# Tuning a helical minibinder against OLC1v1028073C3

The starting design was a 94-residue helical minibinder, rich in charged side chains, that had no well-defined position on its target. That target was OLC1v1028073C3, from the plant group Pentapetalae, and the sequence used may be just one domain of it. Every structure and binding outcome here was predicted by computation, not measured.

Target sequence: MGANVSTWQEPNGSSLPPSQKKPQVIAFHSSAKWKVHFEALKQTSKLIVIDFTASWCGPCRYIEPAIYEFAAKYTDVEFVKIDVDELEDVAEEFGVQAMPTFILIKQGKQLDKIVGAKKEELQKKIEKHRV

Starting binder: SRIRRLMRRIRRIFRIVRRILRIVRRILRRYVIDNGLSDDDLDDVDDLFDDLDDGIDEFLEQVQDFNEEELTKSFVYALKVIVSRIRRMIRRLQ

The predicted pose of the binder on its target:
Amino acid sequence: MGANVSTWQEPNGSSLPPSQKKPQVIAFHSSAKWKVHFEALKQTSKLIVIDFTASWCGPCRYIEPAIYEFAAKYTDVEFVKIDVDELEDVAEEFGVQAMPTFILIKQGKQLDKIVGAKKEELQKKIEKHRV
Amino acid sequence: SRIRRLMRRIRRIFRIVRRILRIVRRILRRYVIDNGLSDDDLDDVDDLFDDLDDGIDEFLEQVQDFNEEELTKSFVYALKVIVSRIRRMIRRLQ
Repeated sequence: MGANVSTWQEPNGSSLPPSQKKPQVIAFHSSAKWKVHFEALKQTSKLIVIDFTASWCGPCRYIEPAIYEFAAKYTDVEFVKIDVDELEDVAEEFGVQAMPTFILIKQGKQLDKIVGAKKEELQKKIEKHRV
Repeated sequence: SRIRRLMRRIRRIFRIVRRILRIVRRILRRYVIDNGLSDDDLDDVDDLFDDLDDGIDEFLEQVQDFNEEELTKSFVYALKVIVSRIRRMIRRLQ
């Protein structure tokens, strides 16, 4: 797969309110803000990939560059990052017991779950469900 | 090494936890039946405990590359989640 050489412009090209300078992956630090965002996304047909992570998780750091790569490649997919120690209630609701855990959701319905830093499996599932 | 000894202790603890989970599953299934709750509630109890059991296997596989601090924190977190999910199920069934 050839690299696109045209521009370094990040995917945040919309007029949406600023949350981060380059929000390829949206990190939530408030459960309340996550829940508002998640409810809004239920009104769309967009695939959501939730990366449940922890600061102490070595494999999470290892796969992180791949997650940003996927976010740049799959601009029709919403990539979200949630630290399980920060948003404990959200991680509990999704049944996260090990990190990283990736949960793929459309319209509030869980389509797949990947446990572990399994780059190729995650990419395959994203491609399957983004259509 | 200290990591290997810690892993052996964690595995032993999870064997005990699995036995406890089987007992708690039976108690919750009995509660659902005795109180005339739905077959969907019974399925939800069974799904929870299948997920908890699978989660222990996933944990043990995932942490093999962790250092001592990561292993300790991940282990404590895994236990917290098991307890919290069971408590949430109990509250839901009441």

Each variant was made from, and compared with, the best design so far, called the reference. Mutations always refer to the binder.

## 1. Q62E

Here was the deal with Q62E: it was predicted to bind about as well as the starting design. The mutation turned a neutral amide on helix 2 into an acid of similar size, but neither version docked reliably enough to assign contacts.

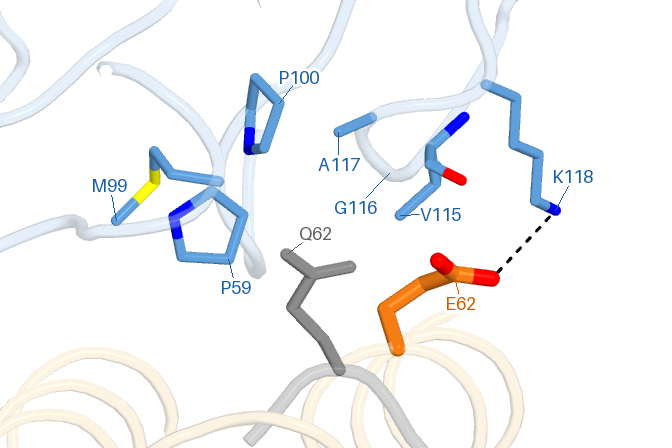
Q62E, with the old side chain in gray, the new one in orange, and target residues including M99, V115 and K118 in blue. Each close-up shows one of several predicted models, with close polar atoms joined by dashes; the text counts only contacts that most of the models share.

## 2. L52D/Q62F

In this model, L52D/Q62F appeared to leave binding no better or worse. Helix 2 lost a hydrophobic side chain at 52 and gained an aromatic ring at 62, and the binder's placement stayed uncertain.

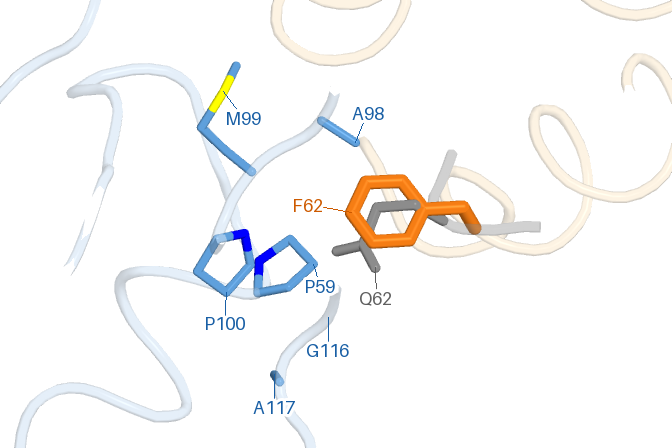
Q62F, shown with target residues including P59, A98 and M99.

## 3. E70M/S84E

The predicted effect of E70M/S84E on affinity was detrimental. Together, the mutations moved a negative charge along helix 3 and left a methionine in its old place. With no dependable complex before or after, contacts could not explain the decline, and neither mutation could be singled out.

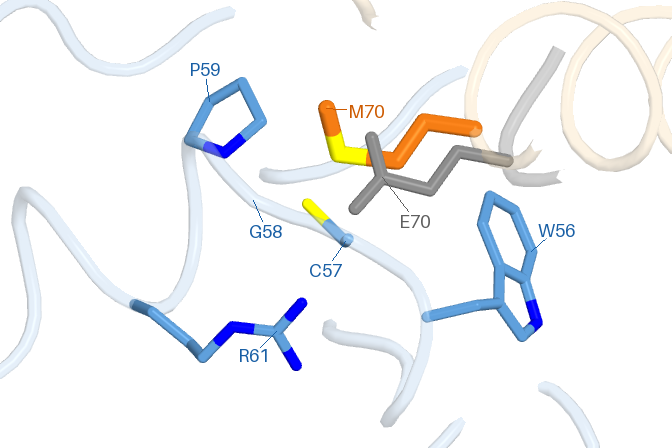
E70M, shown with the target's W56, C57, G58, P59 and R61.

## 4. D51T/S84K

Here's what D51T/S84K did: it kept predicted affinity about the same. Where the reference had no assignable contacts, T51 on helix 2 grazed the target's Q97, and K84 on helix 3 formed a salt bridge with the target's E88. The charges matched, but exposed ion pairs often earn little because water already stabilizes both partners.

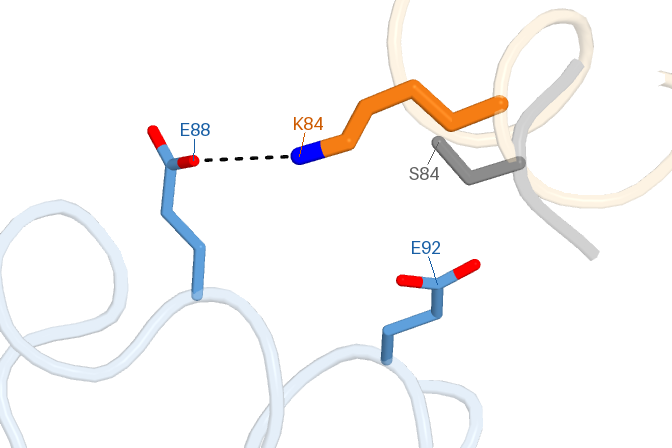
S84K, shown with the target's E88 and E92.

## 5. V81T

The V81T variant was classed as neutral for predicted affinity. Threonine kept valine's branched shape on helix 3 while swapping a methyl for a hydroxyl. T81 rested against Q97 in a target loop, but gaining an identifiable contact brought no clear advantage.

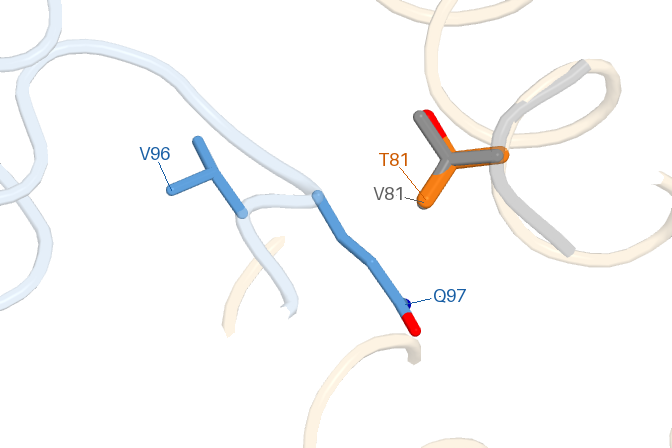
V81T, shown with the target's V96 and Q97.

## 6. I56V

For I56V, the computed verdict was an equivalent binder. This conservative mutation trimmed one carbon from a hydrophobic side chain on helix 2, and the docking remained unresolved.

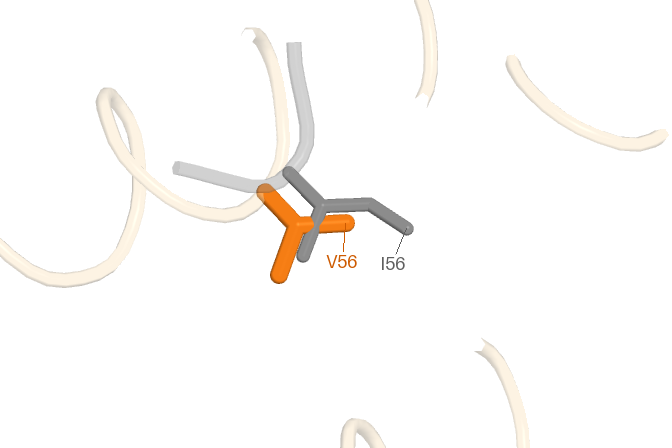
I56V, with no target residue close enough to draw.

## 7. E58D

The story with E58D was that modelled binding stayed about the same. The shorter acid on helix 2 lay against V115, on a target strand. Aspartate offers valine little hydrophobic surface, which may be why the contact did not pay.

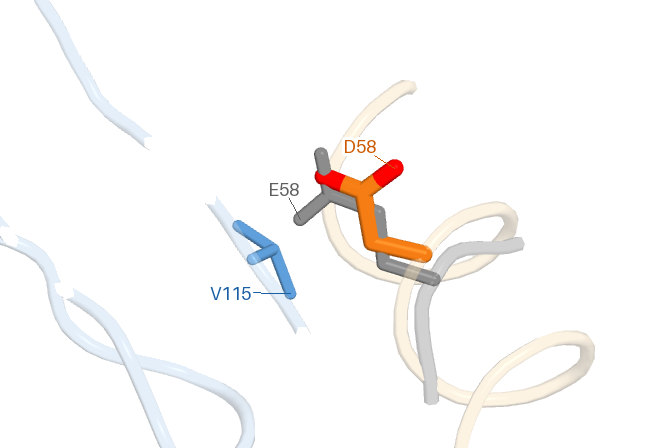
E58D, shown with the target's V115.

## 8. K80H

In the model, K80H seemed to make binding neither stronger nor weaker. A long, positive side chain on helix 3 became a shorter, mostly neutral ring, with no trustworthy contacts for either.

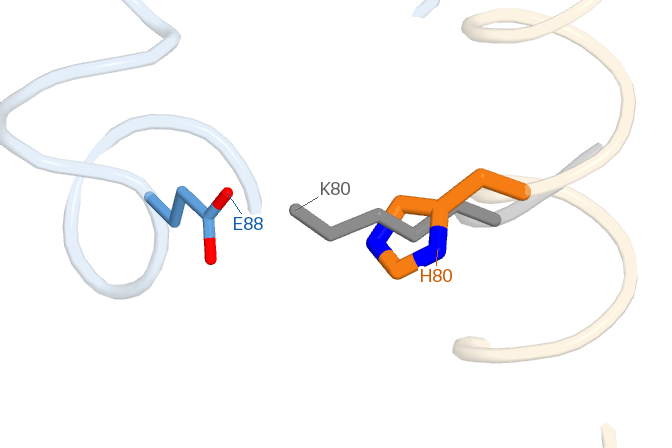
K80H, shown with the target's E88.

## 9. G55S

For G55S, no effect on affinity was expected. Serine added a small polar side chain to helix 2 where there had been none, and the binder still lacked a settled position.

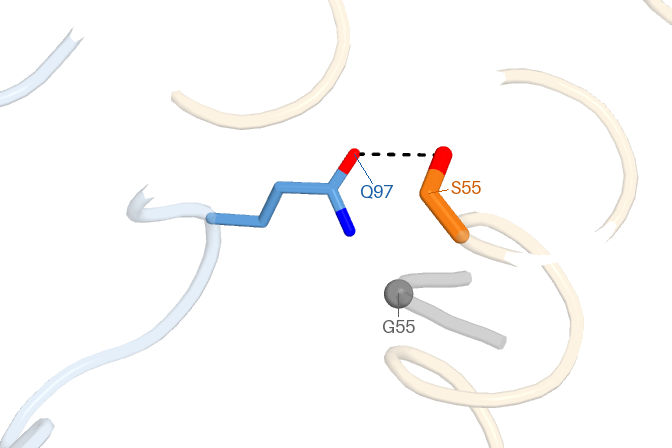
G55S, shown with the target's Q97.

## 10. S74A

What S74A did was leave computed affinity essentially unchanged. Alanine removed a hydroxyl from helix 3 and generally favors helices, but no clear binding arrangement emerged.

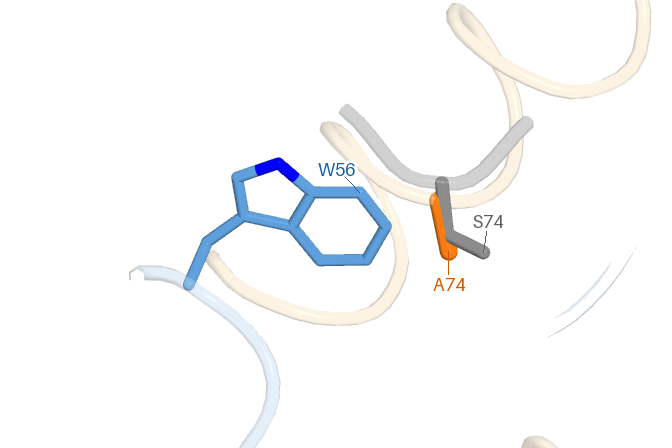
S74A, shown with the target's W56.

## 11. S84R

The prediction put S84R in the affinity-neutral class. Replacing the short serine on helix 3, arginine formed salt bridges with the target's helical E88 and E92 and also leaned against E92. As with lysine earlier, complementary charge here was not enough, and the starting design remained the reference.

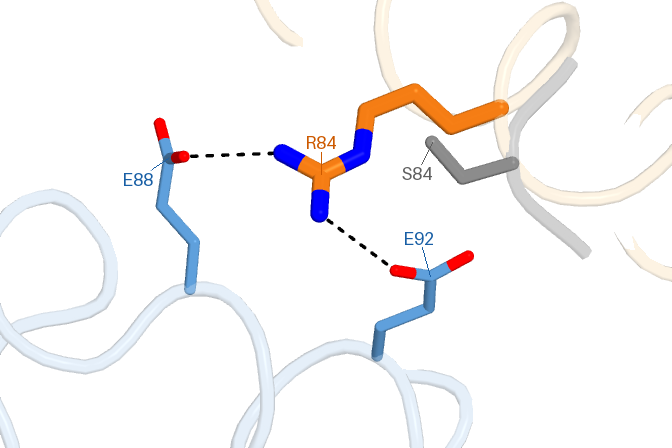
S84R, shown with the target's E88 and E92.

## 12. A78Y

The verdict on A78Y was a predicted improvement in binding. With alanine at this helix 3 position, the binder had no definite placement. With tyrosine, the side chain lay against the target's Q97. A broad ring can cover a glutamine in a way that a methyl group cannot, and that added surface plausibly helped seat the helix.

Neighboring residues had identifiable partners too: the binder's K73 touched the target's W56, and its Q62 hydrogen-bonded to the target's Q97. A78Y was carried forward as the new reference.

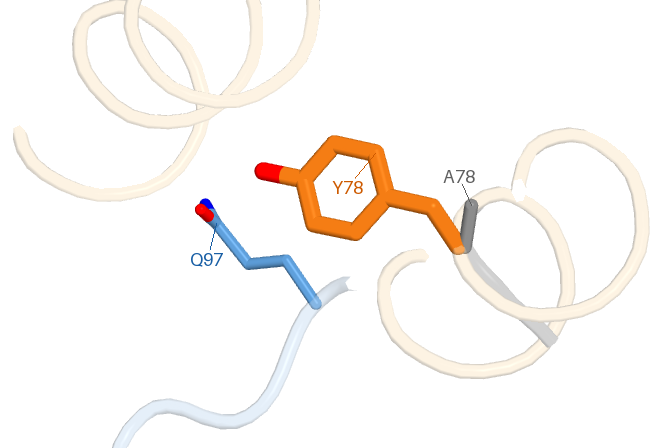
A78Y, shown with the target's Q97.

## 13. F66Y

Here was the deal with F66Y: it was predicted to bind worse than the new reference. F66, in the loop between helices 2 and 3, had nestled against the target's A98, V115 and G116. Y66 instead met the target's P59 and hydrogen-bonded to the backbone of its M99.

The added hydroxyl may have suited the original nonpolar patch poorly, with the new hydrogen bond failing to repay the lost packing. Phenylalanine stayed.

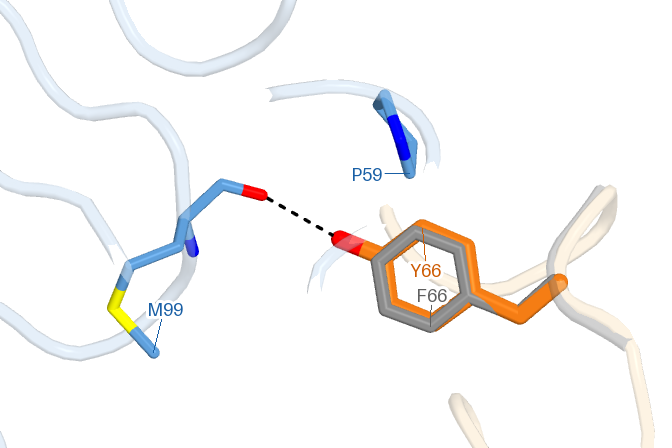
F66Y, with the old binder laid onto the new pose, alongside the target's P59 and M99.

## 14. Q62E/K73V

In this model, Q62E/K73V appeared to leave the binder far better at binding the target. On helix 2, position 62 traded its hydrogen bond to the target's Q97 for a salt bridge with K113, while staying against V115 on the target strand. On helix 3, valine kept the contact that lysine had made with the target's W56.

Both changes made chemical sense: an acid complements a lysine, and a compact hydrophobic side chain can cover tryptophan without shielding a charge from water. Q62E alone had been neutral, but in a design lacking Y78, so the credit here could not be divided. Both mutations joined A78Y in the reference.

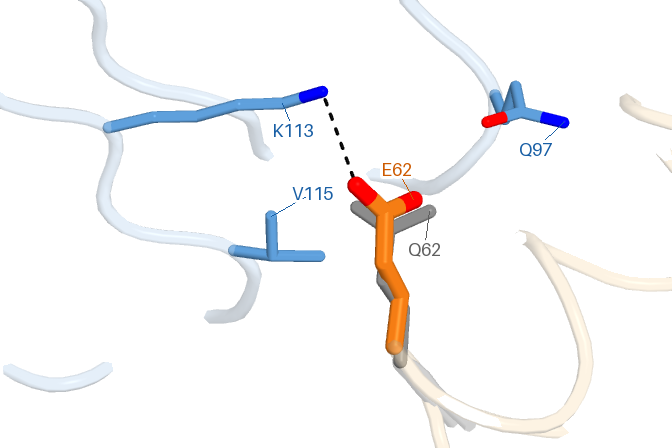
Q62E, shown with the target's Q97, K113 and V115.

## 15. Y77R

The expected effect of Y77R on affinity was strongly detrimental. From helix 3, Y77 had filled a largely hydrophobic site formed by the target's W56, V84, V96, Q97 and M99. Arginine retained only W56 and V84, suggesting that a flexible, charged chain was a poor substitute for the ring.

Elsewhere, the binder's G55 lost its backbone hydrogen bond to the target's Q97, and K80 lost its salt bridge to the target's D85. A new hydrogen bond from binder E58 to target Q97, and packing of binder F59 against target A98, did not compensate. Y77 was kept.

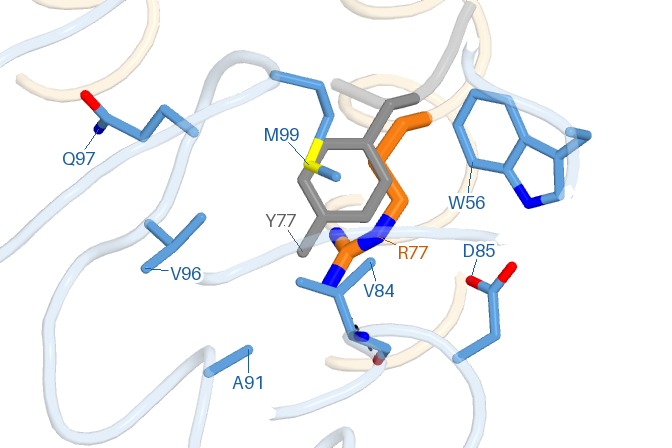
Y77R, shown with target residues including W56, V84, V96, Q97 and M99.

## 16. E62W/E70Y

Here's what E62W/E70Y did: it sharply lowered predicted affinity. E62 had paired with the target's K113 and touched V115, while E70 on helix 3 had rested on the target's P59 and hydrogen-bonded to the backbone of A117.

With both acids replaced by bulky aromatics, the binder no longer docked convincingly. Lost polar interactions, crowding or both could have been responsible, and neither mutation was tested alone. The variant was dropped.

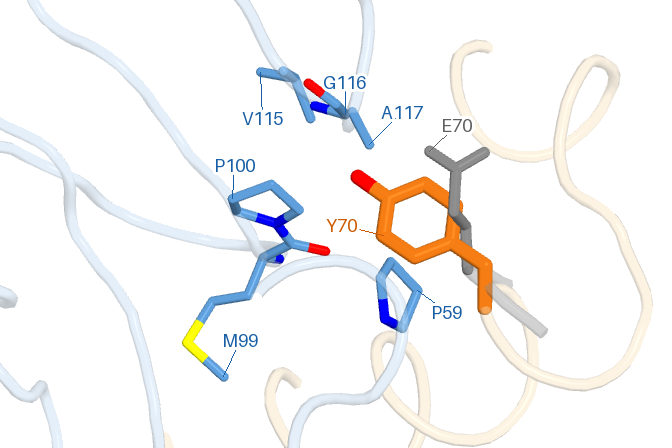
E70Y, shown with target residues including P59, M99 and A117.

## 17. V63W/S84W

The V63W/S84W variant was classed as strongly affinity-reducing in the prediction. V63 on helix 2 had only brushed the target's A98, and S84 on helix 3 had only skimmed its E88. W63 found no consistent partner, while W84 contacted the target's W56, V84, Q97 and M99 and hydrogen-bonded to its D85.

The binder sat differently, with W84 on much of the surface that Y77 occupied in the reference. The new ring may have competed for that site, though W63 could also have disturbed the fit. Neither mutation was kept.

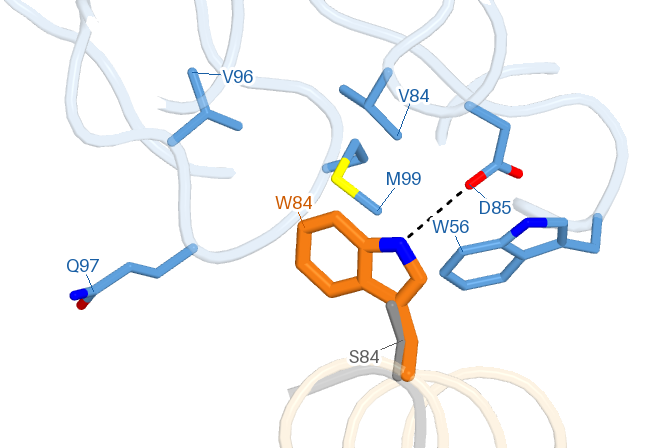
S84W, with the old binder laid onto the new pose, among target residues including W56, V84, D85 and M99.

## 18. F66M/S74Q

For F66M/S74Q, the computed verdict was a badly impaired binder. In the loop, methionine gave up phenylalanine's packing against the target's A98, V115 and G116 for glancing contact with A98 and M99. On helix 3, Q74 preserved serine's contact with target A98 and its hydrogen bond to the M99 backbone, and added packing against W56 and M99.

Other contacts disappeared: binder E69 with target P59, binder E70 with the target's A117 backbone, and binder Y77 with target V96. Losing the ring may have loosened the loop, or the longer glutamine may have wedged the helix away. The reference stood.

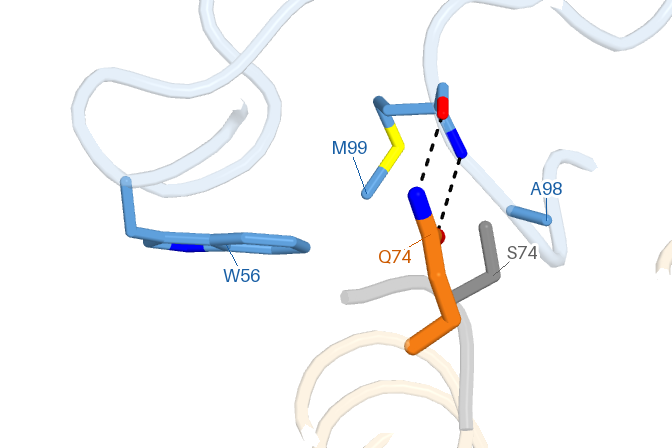
S74Q, shown with the target's W56, A98 and M99.

## 19. G55Y

The story with G55Y was far worse predicted binding. The backbone of G55 on helix 2 had hydrogen-bonded to the target's Q97, and with tyrosine there the binder lost its defined placement. A large ring may have blocked that close approach. Serine had been tolerated, but it is much smaller and was tried before the binder had settled. Glycine was retained.

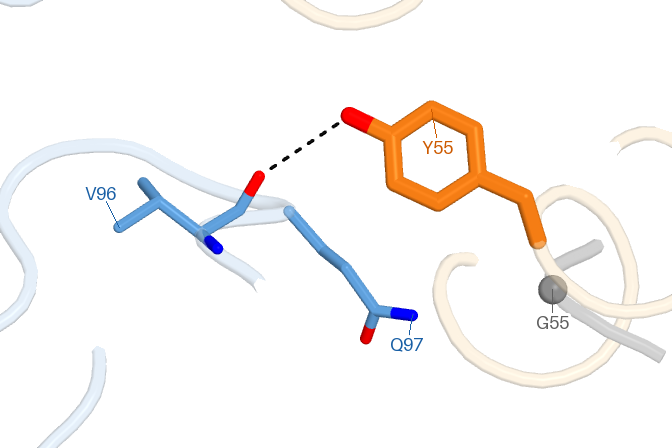
G55Y, shown with the target's V96 and Q97.

## What this target wants from a binder

The best design was Q62E/K73V/A78Y, which had a confidently modelled interface and was predicted to bind far better than the start.

Final binder: SRIRRLMRRIRRIFRIVRRILRIVRRILRRYVIDNGLSDDDLDDVDDLFDDLDDGIDEFLEEVQDFNEEELTVSFVYYLKVIVSRIRRMIRRLQ

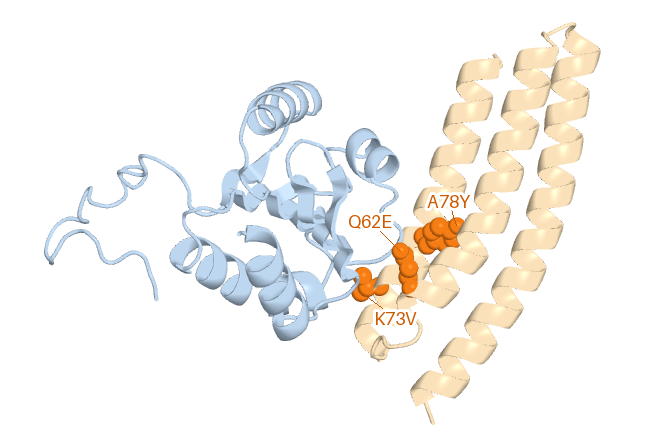
The whole final complex, with the target in pale blue, the binder in pale orange, and the side chains changed by Q62E/K73V/A78Y as orange spheres.

The predictions favor aromatic packing around the target's loop from V96 to M99. The binder's Y77 fills the hydrophobic site between that loop, W56 and V84, while Y78 and F59 cover the target's Q97. A78Y was the only mutation to improve predicted binding by itself. Position 66 prefers phenylalanine to tyrosine against the target's A98, V115 and G116, and a compact valine at 73 fits against the target's W56.

Around this core, the favored design matches charges, pairing binder E62 with target K113, D65 with K118, K80 with D85, and R85 and R88 with E92. The benefit of E62 was seen only together with V73. The binder's E69 and E70 rest on the target's P59, with E70 also hydrogen-bonding to the A117 backbone. Small binder residues appear to suit the close approaches: glycine at 55 by the target's Q97, and serine at 74 by its M99 backbone.

The predictions argue against arginine at 77 and a bulky ring at 55, as well as the pairs E62W/E70Y, V63W/S84W and F66M/S74Q. They favor preserving the overall fit, since several variants gained a local contact, gave up others, and were expected to bind worse.